Scientist: A leucine in the first turn of a helix sits at the center of this site, on a TPM domain-containing protein from Jeotgalibacillus.

The target is: MNASGMLRGYASKAMPNDAYFAHVTKTMEKQLKQWDSDYELFVNTTDGYRIAVLLGEKRYASALSVEEWDTLQQNAPFSVDRAIWQQLQEQGLEVKTGFGDYIEKVFGGFMSN

Our starting design, a 69-residue minibinder, is: MKISPRFLKRLKKLIASEDPELFDEFVNELAKDPDALELLEEATDKEIKKTIKGFVKEYRKEQEKKKKQ

Co-folded model of the target and the binder:
């Protein structure tokens, strides 16, 4: 049986976009806090799916439209996570490995190859 | 495997209305997919049932293909 994505795919499709956004941002905040407990994550769903990440004076932001979010949510288990992390990296956020396997799953081994 | 006995009991109840014969198969697939497990542990019963419906449909479809070989 296809172990790498079938159940995760059905589980993510079973969730409304807002519920899945809450799950993804919770996972992201846990990862950020492992890197530095001073990280803060804020969300806004008024106009698409928006995330602000703060560390002291440093500010990083991500935004996906509802349509972009839904397309990614339907695509693959970590597609939305990867899009968000890529947007944050483009702004200079340091993505660290070695703190669990979440980041490695998000990038599908791209960072560890 | 990291599936708690309490969550297993919950899954057994939820799959009973869908296809109780596939409980072991569902649990085996879930144990192989910790990312799905993490999502479902936070999910409502409604969301878990919907996931189970998708699993049952795909499992039965795969079994039909094997019989045609």
């Amino acid at each position: 049986m296809n172990a790498s994505g079938m159940l995760r795919g059905y589980a993510s499709k079973a969730m409304p976009n807002d519920a899945y956004f809450a799950h993804v941002t919770k996972t992201m905040e846990k990862q950020l806090k492992q890197w530095d407990s001073d990280y803060e994550l804020f969300v806004n769903t008024t106009d698409g799916y928006r995330i602000a990440v703060l560390l002291g004076e440093k500010r990083y932001a991500s935004a996906l439209s509802v349509e972009e979010w839904d397309t990614l949510q339907q695509n693959a288990p970590f597609s939305v996570d990867r899009a968000i992390w890529q947007q944050l990296q483009e702004q200079g956020l340091e993505v660290k490995t070695g703190f669990g396997d979440y980041i490695e799953k998000v990038f599908g081994g791209f960072m560890s190859n | 495997m990291k599936i708690s006995p309490r969550f297993l009991k919950r899954l057994k109840k939820l799959i009973a209305s869908e296809d109780p014969e596939l409980f072991d198969e569902f649990v085996n697939e879930l144990a192989k997919d910790p990312d799905a497990l993490e999502l479902l542990e936070e999910a409502t019963d409604k969301e878990i049932k919907k996931t189970i419906k998708g699993f049952v449909k795909e499992y039965r479809k795969e079994q039909e293909k094997k019989k045609k070989q």

That leucine is the target's Leu7. What is our evidence?

Colleague: Every structure and binding effect here is computed, and none is measured. Each design is compared with the incumbent, the best so far.

Scientist: In the binder's fourth helix, Phe55 rests on target Met6 and Leu7, and Glu58 on Met6. Is F55G+E58P predicted to bind more or less avidly?

Colleague: Less avidly, by prediction, with no reliable bound structure. Glycine gives up the aromatic ring and both new residues tend to weaken helices, so either could be responsible.

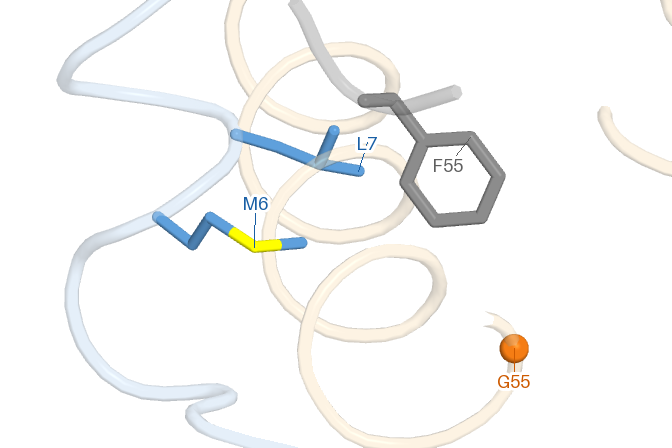
F55G by target Met6 and Leu7, overlaid on the incumbent's pose, with the old side chain gray, the new orange and target residues blue. These views use one predicted model apiece and draw its polar contacts as dashes; the discussion ignores those that don't recur across predictions.

Scientist: Binder Leu22, in a loop, and Asn28, in helix 2, have no lasting target contact. Would L22I+N28E be expected to raise or lower binding?

Colleague: Neither, most likely. The replacements also stay clear of the target, and the incumbent stands.

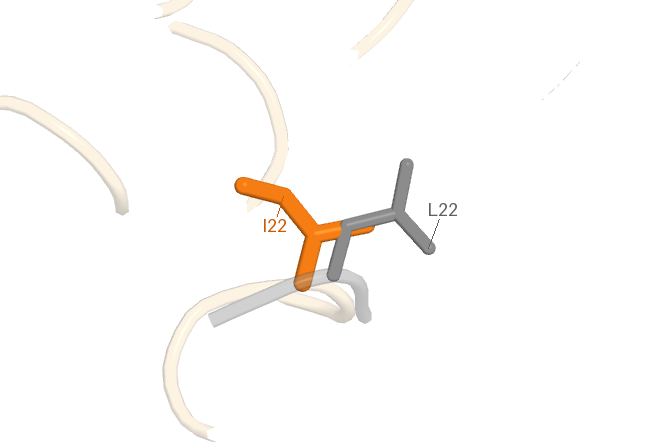
L22I, with no target residue near enough to draw.

Scientist: Binder Phe26, in helix 2, lies against Leu7, while loop residue Asp33 grazes target Ala3, Gly5, Leu7 and Arg8. Which way does F26P+D33S move predicted binding?

Colleague: Downward, in the prediction, and the binder's placement becomes uncertain. Proline may distort the helix while uncovering Leu7, though serine could contribute.

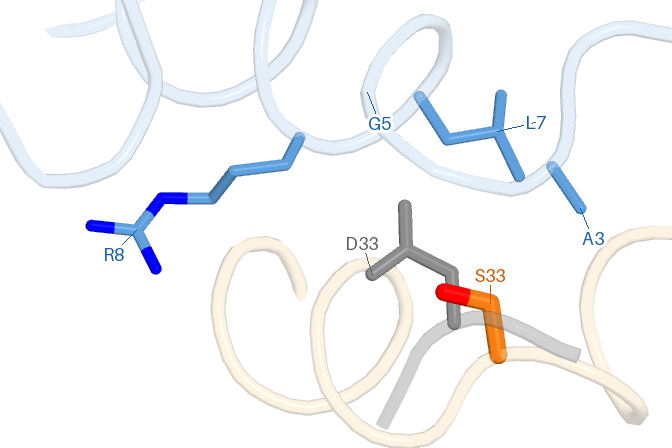
D33S overlaid on the incumbent's pose, near target Ala3, Gly5, Leu7 and Arg8.

Scientist: Next is F26I+L39F+T51I. Besides Phe26 on Leu7, this changes helix 3's Leu39, against target Arg8, Ala11, Ser12, Met15, Tyr20 and His23, and helix 4's Thr51, against Tyr10 and Ala11. Is it predicted to be more avid or less?

Colleague: Less, as modelled, without a dependable pose. Phenylalanine may crowd the enclosed position 39, but its effect can't be separated from the isoleucines'.

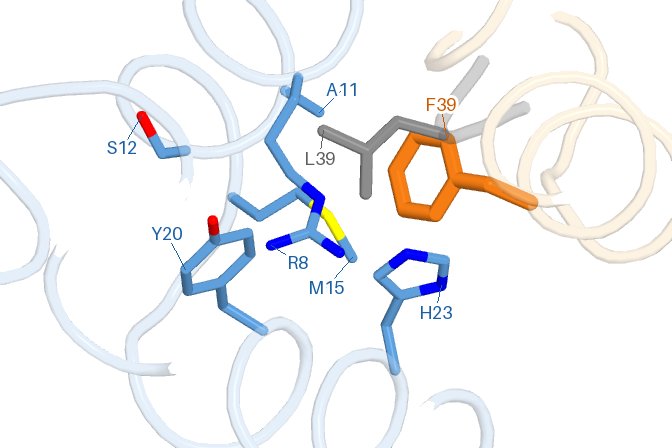
L39F amid target Arg8, Ala11, Ser12, Met15, Tyr20 and His23.

Scientist: Binder Leu40, in helix 3, touches target Ala11, and Phe55 covers Met6 and Leu7. Is L40H+F55L expected to raise binding or lower it?

Colleague: Lower it, most likely. No convincing complex emerges. Polar histidine may suit the spot beside Ala11 poorly, and leucine offers less surface than phenylalanine.

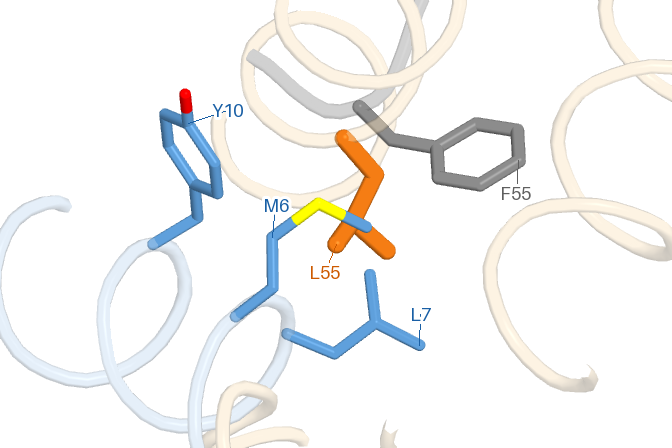
F55L overlaid on the incumbent's pose, near target Met6, Leu7 and Tyr10.

Scientist: A36V+L39F+E42P falls entirely in helix 3. Ala36 meets target Leu7 and Arg8, Leu39 lies between Arg8 and His23, and Glu42 hydrogen-bonds to His23 and pairs with Lys26. Which direction does predicted binding take?

Colleague: Downward, computationally, with the docking unresolved. Added bulk, a lost charge and a proline in the helix are all plausible causes.

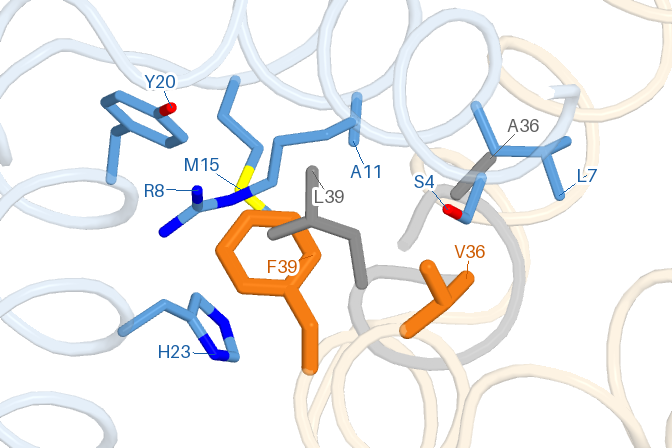
L39F and A36V near target Leu7, Arg8, Ala11, Met15 and His23.

Scientist: Helix 2's Glu29 touches target Met1 and Leu7. How avidly is E29H predicted to bind when joined by F55L, at the ring over Met6 and Leu7?

Colleague: About as avidly as before, by prediction, so we keep the incumbent. His29 only brushes Leu7, while Leu55 sits against Leu7 and Tyr10. Leucine seems tolerable here, which casts suspicion on L40H earlier.

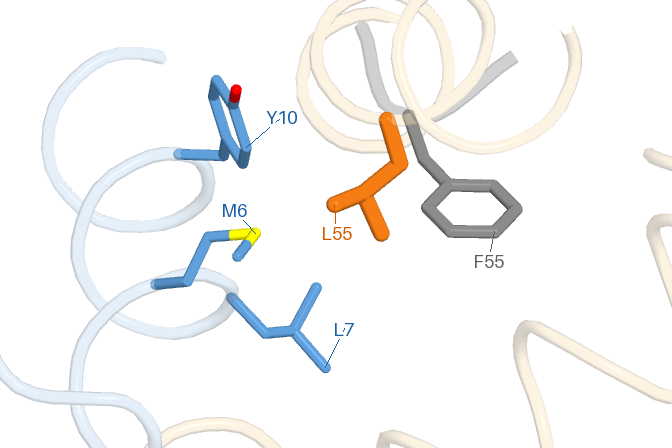
F55L beside target Met6, Leu7 and Tyr10.

Scientist: D33E+L39H alters the aspartate skimming the target's helix start and the leucine lying against Ala11, Met15 and His23. Is predicted binding higher or lower?

Colleague: Lower, most likely, with no trustworthy pose. A polar ring may fit badly in Leu39's largely nonpolar surroundings, but this pair doesn't isolate it.

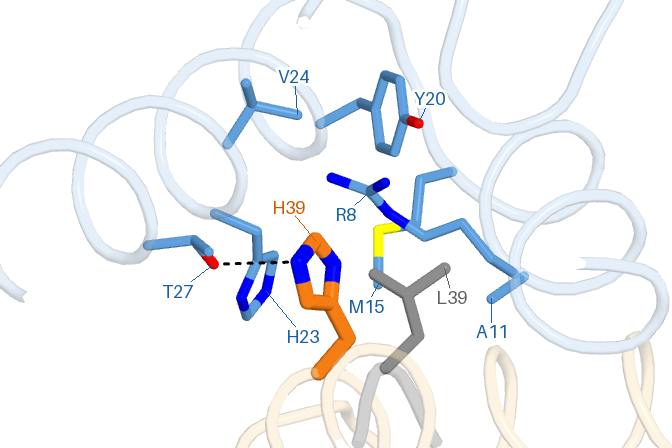
L39H among target Arg8, Ala11, Met15, Tyr20, His23, Val24 and Thr27.

Scientist: Binder Phe26, Glu29 and Phe55 all touch Leu7. Where does F26E+E29R+F55L take computed binding?

Colleague: Downward, the prediction says, and the complex is poorly defined. Since F55L has been tolerated, I suspect helix 2, especially a charge replacing the ring against nonpolar Leu7.

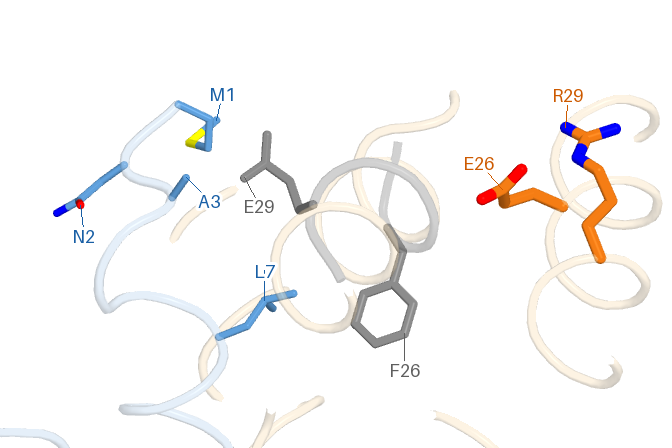
E29R and F26E overlaid on the incumbent's pose, near target Met1, Asn2, Ala3 and Leu7.

Scientist: Take E29Q+D33E. Glu29 leans on Met1 and Leu7, and Asp33 hardly reaches the stretch from Ala3 to Arg8. Is this design expected to be less avid or more?

Colleague: More avid, by prediction, so both mutations carry forward. Gln29 contacts Met6 and Leu7. Glu33 lies against Gly5 and Leu7 and hydrogen-bonds to the backbone of Met6, Leu7 and Arg8. A helix's first turn has unpaired NH groups, and the longer acid probably reaches in to cap them. Binder Asp35 also gains a salt bridge with target Arg8, while packing less against Lys105.

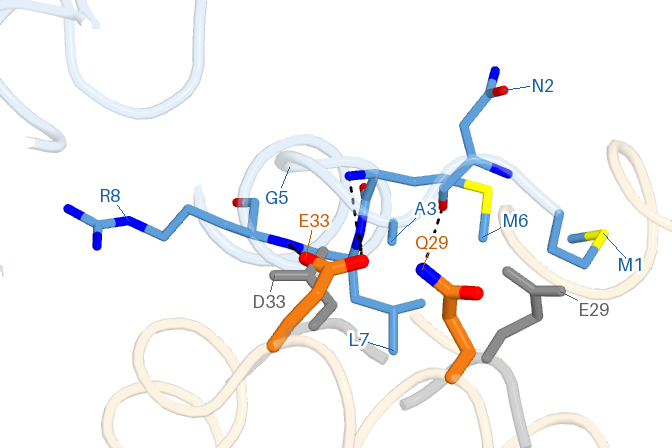
D33E and E29Q by target Met1, Ala3, Gly5, Met6, Leu7 and Arg8.

Scientist: Binder Leu39 now touches Ala11, Met15, Tyr20 and His23, and helix 4's Glu47 touches target Ala14 and Met15. Would L39A+E47Y be expected to raise or lower binding?

Colleague: Lower it sharply, most likely. No credible pose remains. Alanine removes packing and tyrosine may crowd Met15, but I can't apportion the loss.

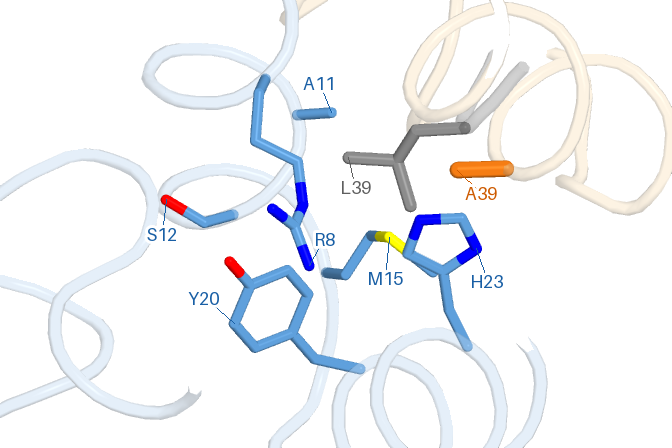
L39A near target Arg8, Ala11, Ser12, Met15, Tyr20 and His23.

Scientist: E33D+E42D shortens the acid capping the target helix and the acid engaging His23 and Lys26. Which way does predicted binding go?

Colleague: Downward, as modelled. Asp33 loses the backbone hydrogen bonds, and Asp42 keeps Lys26 but loses His23. The contacts of Gln29 with Met6 and Asp35 with Arg8 also disappear. Reach appears to matter, since the charges are unchanged.

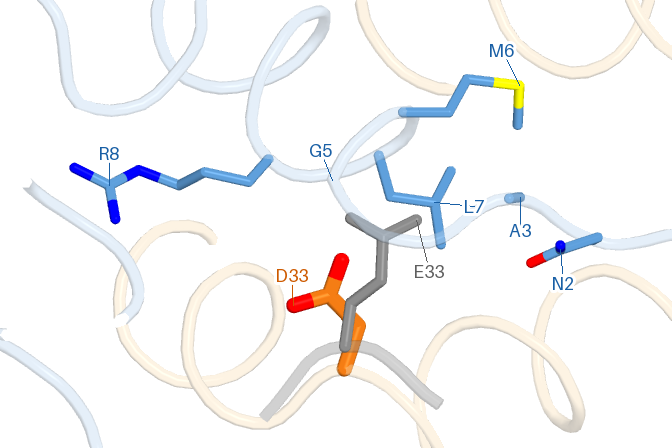
E33D beside target Asn2, Ala3, Gly5, Met6, Leu7 and Arg8.

Scientist: Helix 3's Glu38 forms a salt bridge with target Lys30, and Phe55 still covers Met6 and Leu7. Is E38Q+F55L modelled as more or less avid?

Colleague: Less, by prediction. Gln38 loses the bridge and just skims His23, while Leu55 only grazes Met6 and Tyr10. Binder Asp35 gains packing on Arg8, but Gln29 and Glu33 both lose hold of Met6. The missing charge may matter, or leucine may fit this incumbent less well.

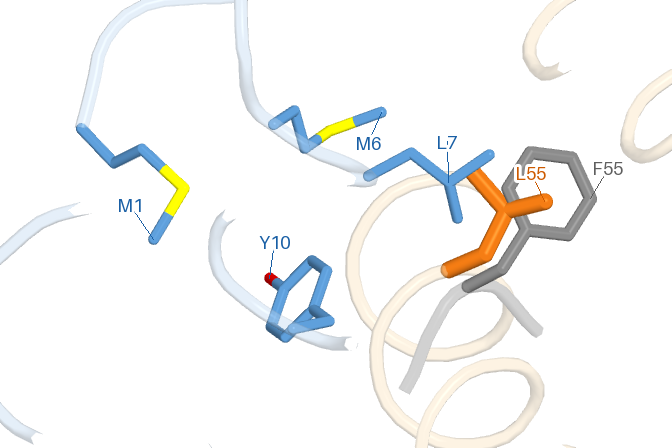
F55L near target Met1, Met6, Leu7 and Tyr10.

Scientist: E33Q+E42V again changes the capping glutamate and the partner of His23 and Lys26. Is that expected to raise binding or lower it?

Colleague: Lower it greatly, the prediction suggests, with no settled pose. Neutral glutamine should cap a helix less well, and valine cannot pair with lysine.

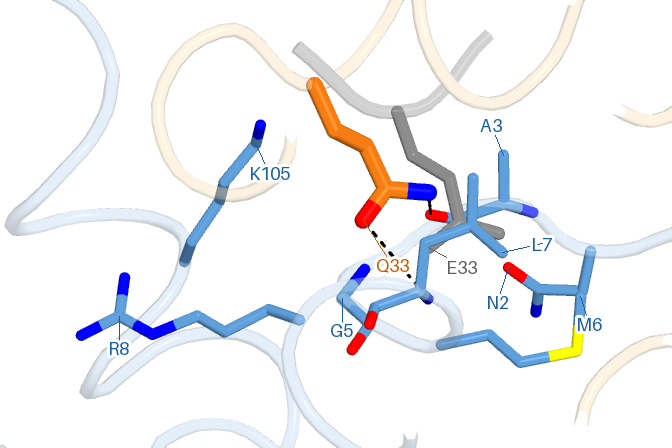
E33Q near target Gly5, Met6, Leu7, Arg8 and Lys105.

Scientist: Binder Gln29 touches Met6 and Leu7, Glu33 caps the helix, and helix 3's Asp35 pairs with Arg8 and Lys105 while touching Phe78. In which direction does Q29S+E33V+D35V move predicted binding?

Colleague: Steeply downward, as computed, and the binder has no clear placement. Valine's side chain cannot accept the capping hydrogen bonds, a likely cause, though the other mutations may add to it.

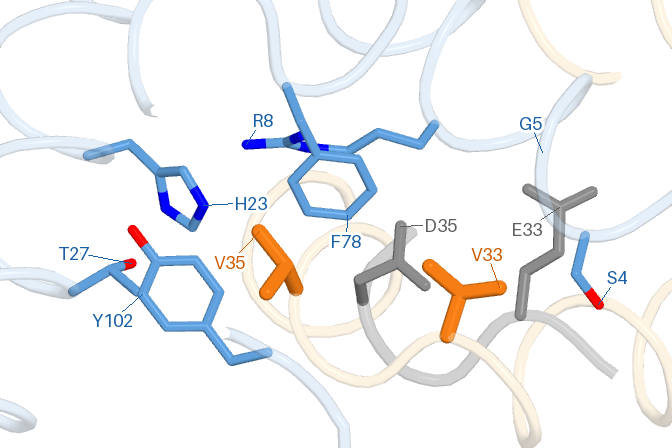
E33V and D35V near target Gly5, Arg8, His23, Thr27, Phe78 and Tyr102.

Scientist: Now D35I+L39A+K67R. Asp35 has those salt bridges, Leu39 lies on Ala11, Met15, Tyr20 and His23, and Lys67, late in helix 4, makes no persistent contact. Is it predicted to be more avid or less?

Colleague: Far more avid, by prediction, and all three carry forward. Ile35 nestles against target Arg8, Phe78, Phe99 and Tyr102. Ala39 touches only His23, and Arg67 stays off the target. Binder Glu58 gains Tyr10, while Leu40 leaves Ala11 and Glu47 leaves Ala14. Burying isoleucine among aromatics may outweigh the lost salt bridges, perhaps with alanine letting the helix settle. No mutation is isolated, but the earlier L39A loss evidently depended on its context.

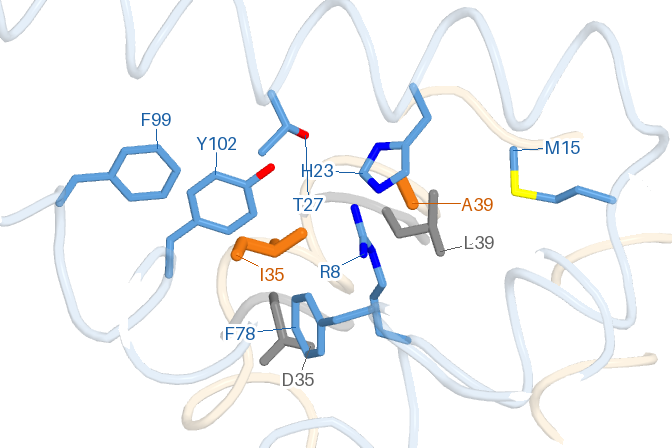
D35I and L39A against target Arg8, Met15, His23, Thr27, Phe78, Phe99 and Tyr102.

Scientist: Binder Glu25, in helix 2, has no stable target contact, and Gly54, in helix 4, scarcely touches Tyr10. Would E25A+G54A be expected to raise or lower binding?

Colleague: Raise it, most likely, making this the incumbent. Ala25 stays clear, while Ala54 and Phe55 now press on Tyr10. Binder Glu58 gives up its packing and hydrogen bond there, and Thr51 leaves Ala11. The methyl at 54 plausibly fills a gap, and either alanine may steady its helix.

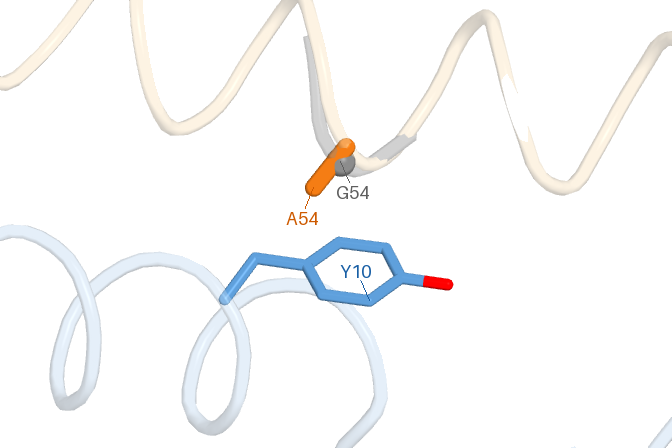
G54A beside target Tyr10.

Scientist: Helix 2's Leu30 rests on Leu7, Glu42 pairs with Lys26, and Glu47 touches Met15 and Pro16. Which way does L30M+E42Y+E47S move modelled binding?

Colleague: Far downward, in the prediction, leaving no reliable complex. Tyrosine forfeits the salt bridge and serine shortens the reach toward Met15, though methionine could also disturb the packing around Leu7.

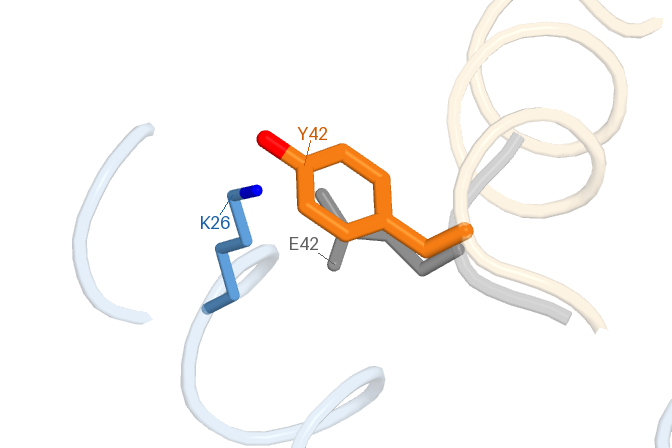
E42Y overlaid on the incumbent's pose, near target Lys26.

Scientist: Which design comes out best overall?

Colleague: The one carrying E25A+E29Q+D33E+D35I+L39A+G54A+K67R, predicted to bind far better than the start, with a confidently modelled interface.

Its sequence is: MKISPRFLKRLKKLIASEDPELFDAFVNQLAKEPIALEALEEATDKEIKKTIKAFVKEYRKEQEKKRKQ

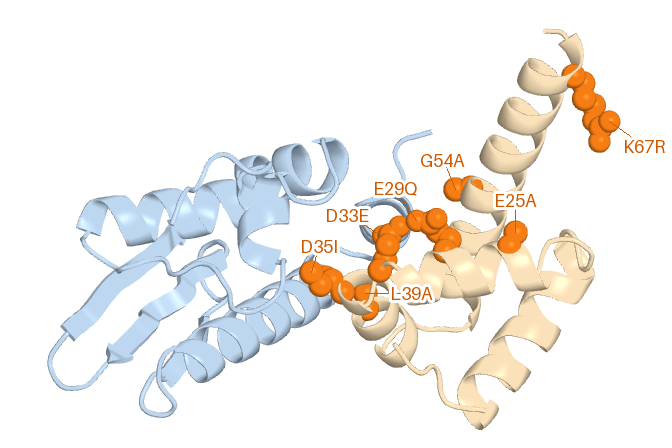
The final complex, with the target pale blue, the binder pale orange and side chains changed from the start as orange spheres.

Scientist: So what does this target want from a binder?

Colleague: The predictions favor surrounding target Leu7 with nonpolar side chains, here binder Phe26, Leu30, Ala36 and Phe55. Gln29 joins them and hydrogen-bonds to the backbone of target Ala3. At binder position 33 they favor glutamate, charged and long enough to cap the helix beginning at Met6.

They also favor isoleucine at 35 against target Phe78 and Tyr102, accompanied by alanine at 39, and alanine at 54 against Tyr10. Binder Glu38 and Glu42 complement target Lys30 and Lys26, while Glu47 lies along Met15 and Pro16.

What they disfavor is proline in the contacting helices, rings at 39, replacing Phe26 or Glu47, and shortening or neutralizing the acids at 33, 38 and 42. Those mutations all came in combinations, so each individual warning is an inference.